# Nanobody design against a molybdenum cofactor biosynthesis protein F N-terminal domain

The target is a molybdenum cofactor biosynthesis protein F N-terminal domain-containing protein from Gammaproteobacteria.

Target sequence: MNIQRILLLVLALFISNANAAESELNELVEKTRKLNGTTISYEYTSGKAYNVKFEEAGVSYRYLTGSKPALWWGPFPYQAFEVEDNVFMAAWFEQGYGDYVTLLVNLNNNLLYGSAILRGEDVHFHGAKINTISRSKHAE

Starting nanobody, numbered sequentially along the chain: EVQLVESGGGVVQPGGSLRLSCVASRIDFSTSIMAWYRQTPGNQRDWLATILTNGRAFYADSVKGRFTVSRDNAKNTVYLQMNSLRPEDTALYYCRDLDNDYWGQGTLVTVSS

Predicted complex (target, then binder):
């Protein structure tokens, strides 16, 4: 094997490694719609409980422990990352209310963490147990 | 036509118990969150309890500890077990499918000596 063949093999390995690294980085920044068709109910340690659904049109939620558990808020357009298999970071702005919500949803261990700022001033940061998960065919 | 049909209402003495049933026809509501409400004349319907598809339930403070909601998904039926009944529990009781927004016709509970 001559020096020219060795040099081409070494160059191919470097190109292959650079392409693999770039491809992995692109997956890390790629947003997901895999939550579409997912509906979960979850319960914070305070005992307050919510039902949230993710659809192409956005995220909607309702307060299961309130006096009007049938009332849906939304849909609000949302964005999400799949940060690990079945672990999602989803966030949305509630146009008209001035609320910003981020959920970290772990469907593997049924835990959820919510971070929100309400009306630009009230900060909420809470952990919750996921009680039910329903996923439709939309969420391939 | 989808219908929710409540039954089991009647007259009972204070401290007594009743079990209400709500049976759905023409839908499988095993994937629906279900709720119970009650209404006195001239008033809005008051939420009492919500039950998730897996049987986890939540209650209004006014009935917590006295009322228990349960479901049998194979029978498309949700139940409300009412214990330690009081005269102020006298009302028309409704079940509701929260996902499809269907109401039953109501069943009357009267708590009187």
């Amino acid at each position: 094997m001559n020096i020219q063949r060795i040099l081409l093999l070494v160059l191919a390995l470097f190109i292959s490694n650079a392409n693999a690294a770039e491809s992995e980085l692109n997956e890390l920044v790629e947003k997901t719609r895999k939550l579409n068709g997912t509906t979960i109910s979850y319960e914070y340690t305070s005992g307050k409980a919510y039902n949230v659904k993710f659809e192409e049109a956005g995220v909607s939620y309702r307060y299961l422990t309130g006096s009007k558990p049938a009332l849906w808020w939304g849909p609000f357009p949302y964005q999400a990352f799949e940060v690990e298999d079945n672990v999602f970071m989803a966030a949305w702005f509630e146009q008209g209310y001035g609320d910003y919500v981020t959920l970290l949803v772990n469907l593997n261990n049924n835990l959820l963490y919510g971070s929100a700022i309400l009306r630009g001033e009230d900060v909420h940061f809470h952990g919750a147990k996921i009680n039910t998960i329903s996923r439709s065919k939309h969420a391939e | 036509e989808v219908q929710l049909v409540e039954s089991g209402g009647g007259v009972v003495q204070p401290g007594g118990s009743l079990r209400l049933s709500c049976v759905a026809s023409r839908i499988d509501f095993s994937t629906s969150i279900m709720a119970w409400y009650r209404q006195t004349p001239g008033n809005q319907r008051d939420w009492l309890a919500t039950i998730l598809t897996n049987g986890r339930a939540f209650y209004a403070d006014s009935v917590k500890g006295r009322f228990t909601v349960s479901r049998d998904n194979a029978k498309n039926t949700v139940y409300l077990q009412m214990n330690s009944l009081r005269p102020e529990d006298t009302a028309l009781y409704y079940c509701r499918d929260l996902d499809n927004d269907y109401w039953g016709q109501g069943t009357l509970v009267t708590v009187s000596s």

All structures and binding effects here are model predictions, so experiments might show something different.

## Variant 1

Q: The template, meaning the best design so far, is initially the starting nanobody. Its CDR2 residue L52 rests against target S41, N131 and T132, while T53 grazes T132. What do L52T and T53Y do together?

A: They are predicted to impair binding severely, and the model cannot place the nanobody reliably. A shortened side chain at 52 or crowding at 53 could be responsible. The template stays.

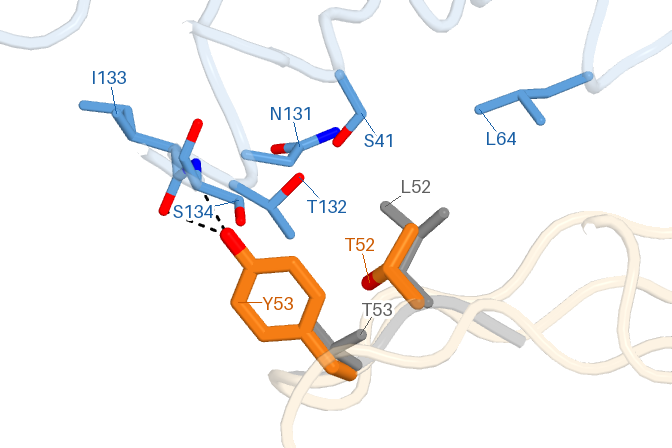
L52T and T53Y near target S41, N131 and T132, with old side chains in gray, new ones in orange and target residues in blue. In every panel, a dashed line is a polar contact in that particular model; the description keeps to bonds found in a majority of the models.

## Variant 2

Q: F58 in CDR2 lies against target E43, A49 and T65. L98 in CDR3 touches target P69 and A70, and makes a backbone hydrogen bond with R62. How does F58W with L98W fare?

A: Predicted binding is greatly impaired, with no dependable binding mode. Either bulky indole ring might fit poorly, and neither mutation is kept.

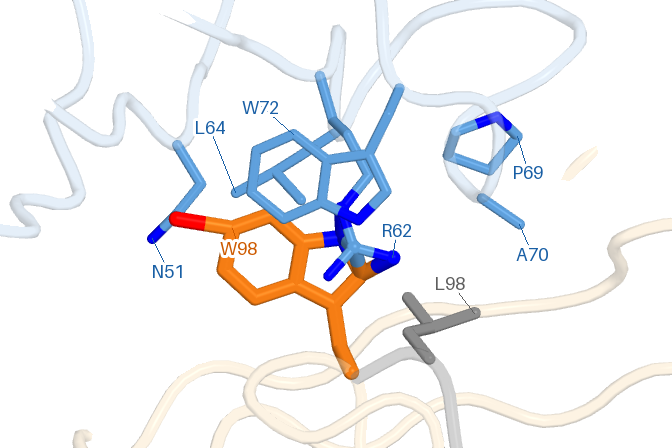
L98W near target R62, P69, A70 and W72.

## Variant 3

Q: F58 contacts target E43, A49 and T65, whereas D101 in CDR3 has no lasting contact. What follows from F58Y plus D101N?

A: The pair is predicted to improve binding and becomes the template. Y58 keeps the ring's contacts, adds target L64, and hydrogen-bonds to E43 and N131, although framework W47 loses target T65. N101 makes no lasting contact either. A hydroxyl that meets polar partners is the likelier explanation, but the mutations are not tested separately.

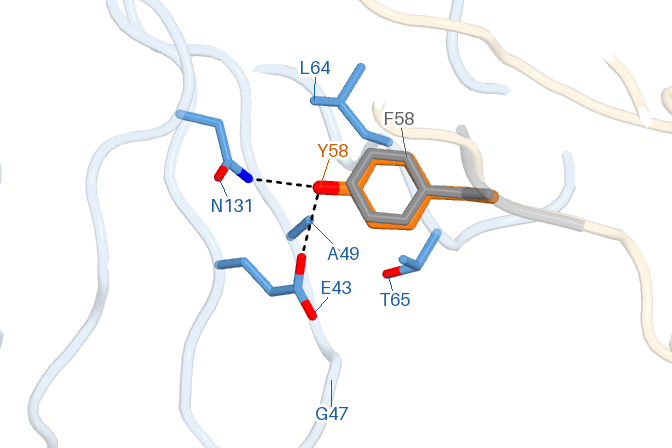
F58Y among target E43, A49, L64, T65 and N131.

## Variant 4

Q: T50 in CDR2 only brushes target L64 and P69. What is the effect of T50S?

A: Binding is predicted to improve, so S50 joins the template. Serine brushes only P69. Removing a methyl group may ease the fit beside the target loop, though no new contact explains the gain.

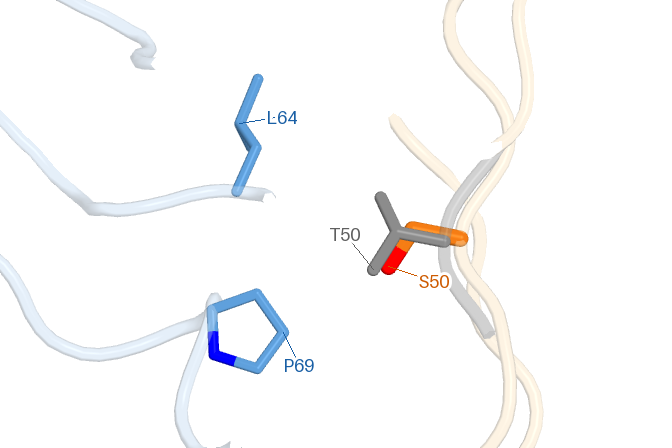
T50S beside target L64 and P69.

## Variant 5

Q: S32 in CDR1 makes no sustained contact with the target. Does S32R matter?

A: It is predicted to improve binding and is carried forward. Arginine makes no sustained contact either, so the contacts leave this result unexplained.

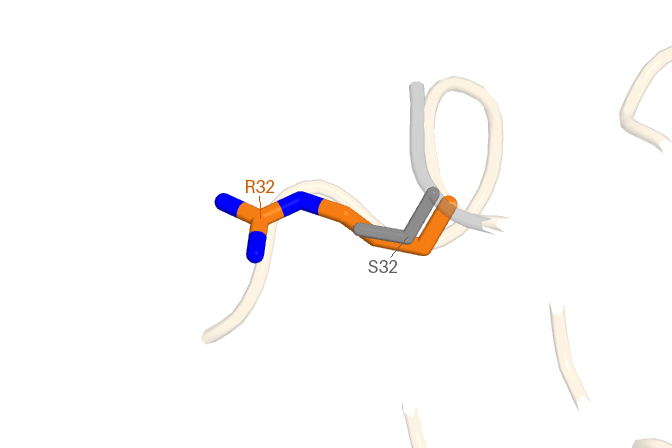
S32R, with no target residue close enough to be drawn.

## Variant 6

Q: The template's Y58 hydrogen-bonds to target E43 and N131, and lies against E43, A49, L64 and T65. What happens with Y58T?

A: A large impairment of binding is predicted, and the complex has no reliable arrangement. Threonine has a hydroxyl, but is probably too short to deliver it or to cover the surface under the ring. Y58 stays.

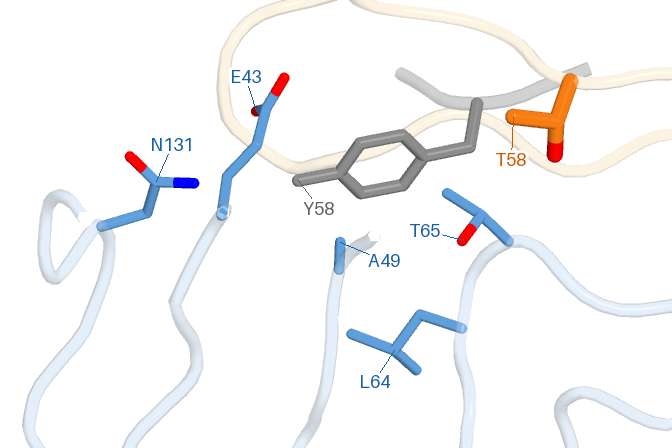
Y58T near target E43, A49, L64, T65 and N131.

## Variant 7

Q: R56 in CDR2 forms a salt bridge with target E43, which also hydrogen-bonds to the nanobody's Y58. How do R56Y and Y58L perform together?

A: They are predicted to impair binding and are dropped. Y56 hydrogen-bonds to target E43 and touches N131, while L58 reaches only A49 and L64. The nanobody's L52 gains contact with target T132, but its W47 loses G66 and S67. A neutral hydrogen bond probably cannot make up for the lost charge pairing and the smaller side chain at 58, though each mutation's share is unknown.

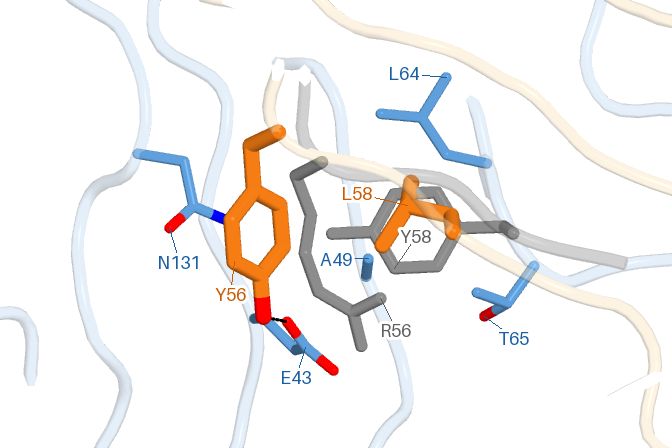
R56Y and Y58L near target E43, A49, L64 and N131.

## Variant 8

Q: S50 skims target P69, and Y58 spans the patch formed by target E43, A49, L64, T65 and N131. What comes of S50L with Y58K?

A: The model predicts heavily impaired binding and finds no convincing placement. Lysine could in principle pair with target E43, but lacks a flat ring, and leucine may crowd position 50. Either could be the cause, and the template is unchanged.

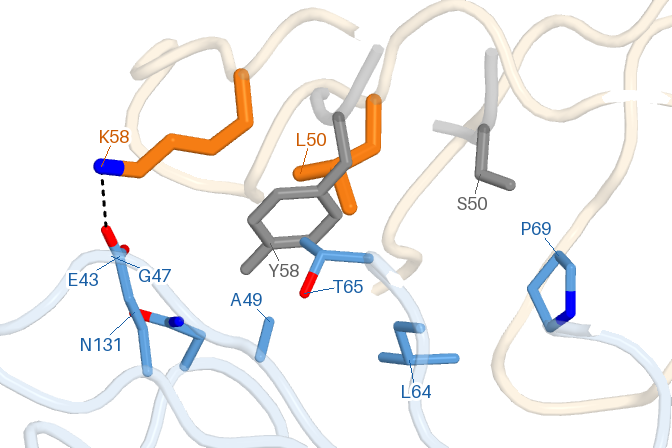
S50L and Y58K near target E43, L64, T65 and P69.

## Variant 9

Q: Y58 offers its hydroxyl to target E43 and N131. What does Y58D do?

A: It is predicted to impair binding sharply, leaving the nanobody's position uncertain. Aspartate removes the ring and brings negative charge toward target E43, both probably unfavorable. The template keeps Y58.

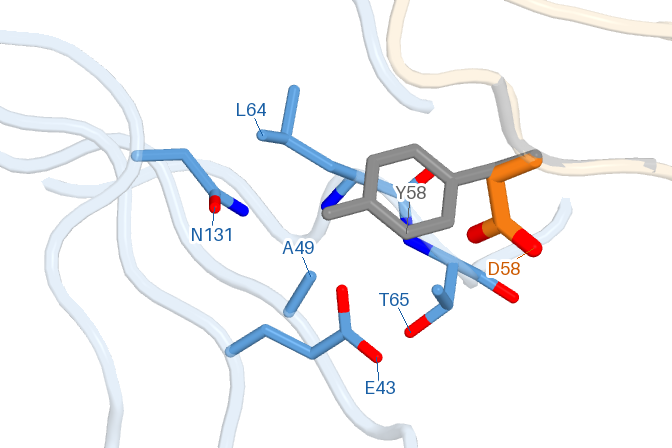
Y58D overlaid on the template's pose, near target E43, A49, L64 and N131.

## Variant 10

Q: The Y58 ring covers target A49, L64 and T65, with its hydroxyl bonded to E43 and N131. How does Y58W compare?

A: Predicted binding is impaired, so tyrosine remains. W58 covers the same target residues and still hydrogen-bonds to E43, but not to N131. The nanobody's L52 gains contact with target S41. The indole seems to supply the aromatic surface without matching tyrosine's hydrogen-bond geometry.

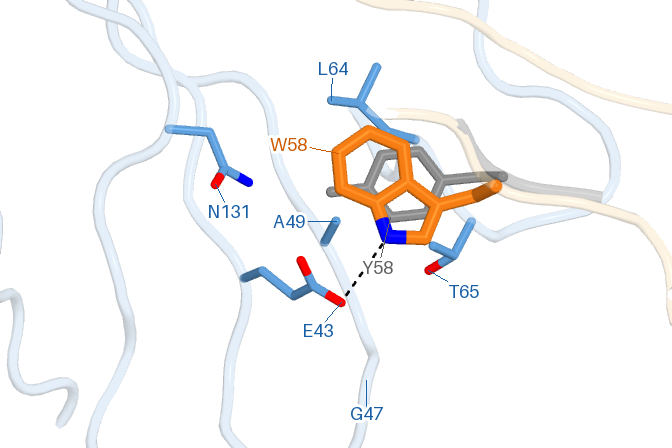
Y58W among target E43, A49, L64, T65 and N131.

## Variant 11

Q: D99 in CDR3 forms a salt bridge with target R62. What is the result of D99S?

A: Binding is predicted to be severely impaired, and no trustworthy complex emerges. Serine is shorter and uncharged, so the loss suggests that this salt bridge anchors CDR3. D99 is retained.

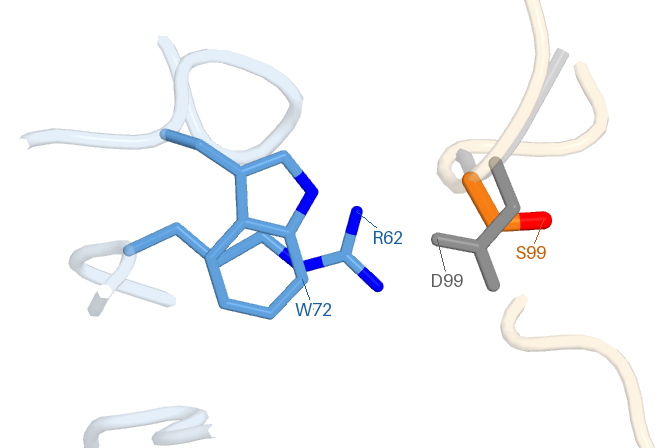
D99S overlaid on the template's pose, near target R62 and W72.

## Variant 12

Q: Y58 combines contact with target A49, L64 and T65 with hydrogen bonds to E43 and N131. How does Y58M fare?

A: This mutation is predicted to impair binding greatly and is discarded. M58 touches only target A49 and T65, without hydrogen bonds, and the nanobody's W47 loses target G66. A flexible, nonpolar chain apparently replaces neither the broad ring nor its polar tip.

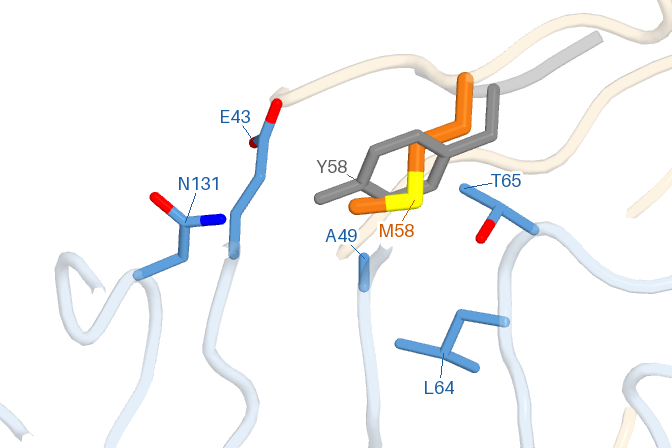
Y58M near target E43, A49, L64, T65 and N131.

## Variant 13

Q: In the template, L98 nestles against target R62, P69 and A70 and makes a backbone hydrogen bond with R62. What does L98I change?

A: The prediction is impaired binding, and leucine stays. I98 still touches target R62 and A70, but loses P69 and the hydrogen bond. Isoleucine is the same size but branches closer to the backbone, which may shift the loop enough to break that bond.

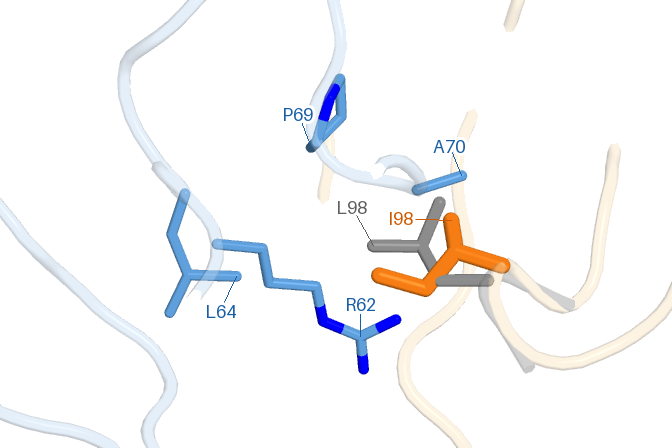
L98I beside target R62, L64, P69 and A70.

## Variant 14

Q: T53 sits lightly against target T132, and D99 pairs with target R62. What happens when T53P and D99Y are combined?

A: Together they are predicted to impair binding strongly, with no reliable docking, and neither is kept. Tyrosine cannot form the salt bridge, a loss that may suffice given variant 11. Proline could also distort CDR2.

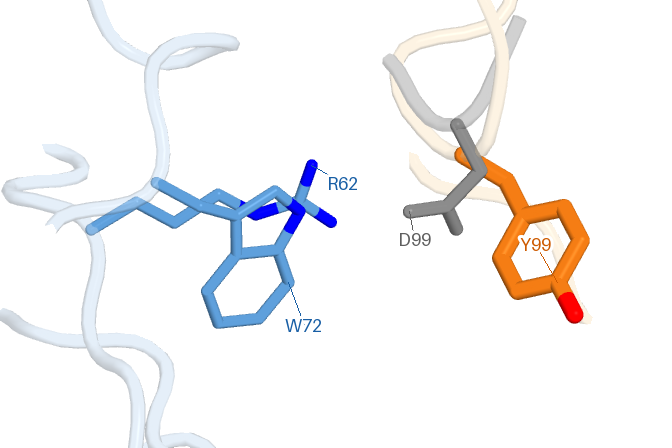
D99Y overlaid on the template's pose, near target R62 and W72.

## Variant 15

Q: Y58 reaches across target A49, L64 and T65 and bonds with E43 and N131. What is the effect of Y58I?

A: A steep drop in predicted binding follows, and the model settles on no credible arrangement. Like threonine, isoleucine branches near the backbone and probably lacks the reach and flat face this patch favors. The template stands.

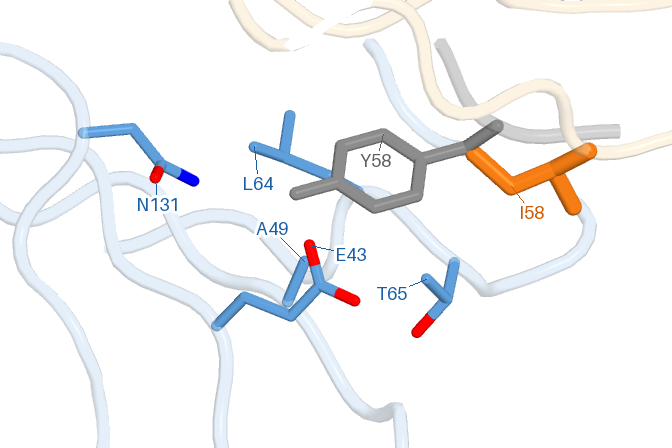
Y58I near target E43, A49, L64, T65 and N131.

## Variant 16

Q: I33 in CDR1 makes only glancing contact with target N51, R62 and L64. Does I33K make a difference?

A: It is predicted to impair binding severely, leaving no dependable complex, so I33 stays. Lysine may repel target R62, or its charge may be hard to accommodate beside L64. Even a lightly contacting position can be sensitive.

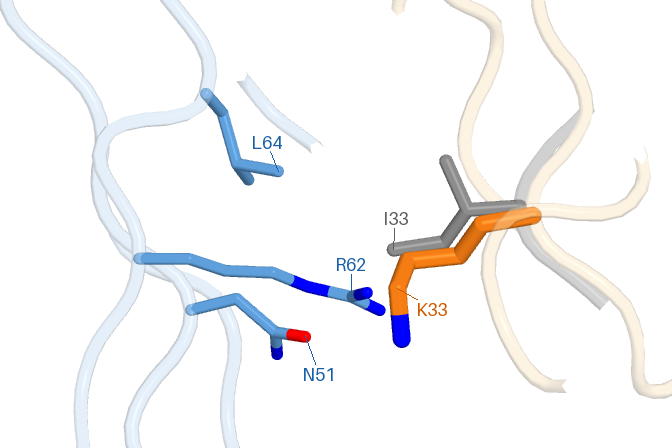
I33K overlaid on the template's pose, near target N51, R62 and L64.

## Variant 17

Q: I33 grazes target N51, R62 and L64, while L98 engages target R62, P69 and A70. What do I33E and L98V do together?

A: Predicted binding is greatly impaired, the placement is unreliable, and both are dropped. Glutamate offers target R62 an opposite charge, so position 33 may simply need to be nonpolar. However, valine shares the branching of isoleucine in variant 13 and could itself account for the loss.

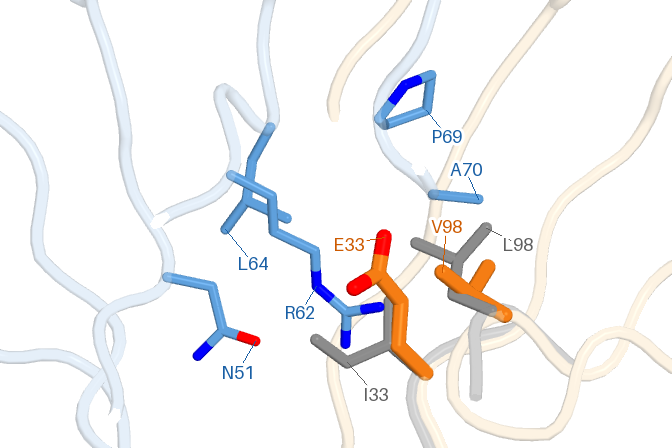
I33E and L98V near target N51, R62, L64, P69 and A70.

## Variant 18

Q: R96 in CDR3 just brushes target A70. How does R96M perform?

A: Binding is predicted to be impaired, and R96 is kept. Methionine brushes A70 in the same way, and the nanobody's L52 gains contact with target T132. These contacts do not explain the decline.

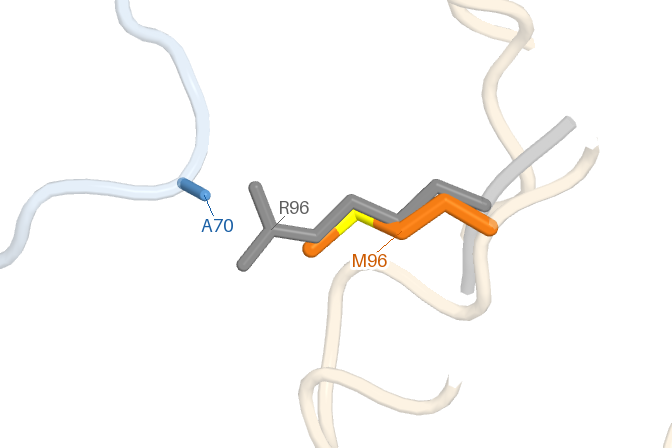
R96M beside target A70.

## The resulting design

The best design is variant 5, which carries S32R, T50S, F58Y and D101N. It is predicted to bind far better than the starting nanobody, and its modelled interface is moderately confident.

Final sequence: EVQLVESGGGVVQPGGSLRLSCVASRIDFSTRIMAWYRQTPGNQRDWLASILTNGRAYYADSVKGRFTVSRDNAKNTVYLQMNSLRPEDTALYYCRDLDNNYWGQGTLVTVSS

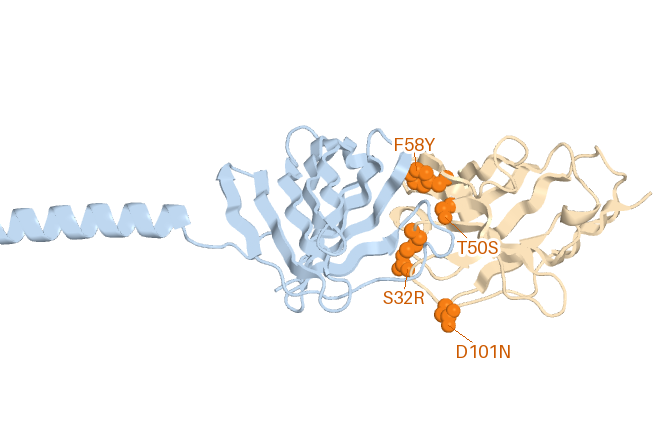
The whole final complex, with the target in pale blue, the nanobody in pale orange and the side chains that differ from the start as orange spheres.

## What this target wants from a binder

In CDR2, the predictions favor tyrosine at 58, with its ring over target A49, L64 and T65 and its hydroxyl bonded to E43 and N131. Tryptophan is a poorer substitute, and every variant with a nonaromatic residue there fares worse, usually much worse. R56 supplies a positive partner for target E43, although it is never mutated alone.

In CDR3, the predictions favor D99 as the acidic partner of target R62, and leucine at 98 to fit against P69 and A70 while preserving the backbone hydrogen bond with R62.

Two untested nanobody residues complete the interface. W47 lies against the target loop at G66, S67 and P69, and N54 hydrogen-bonds to the backbone of target N131 while touching T132.

Around these contacts, the predictions favor a small serine at 50, the nonpolar isoleucine at 33, and arginine at 32 and 96, where the reasons are unclear. They argue against removing the ring at 58 or the charge at 99, branching near the backbone at 98, and placing lysine at 33.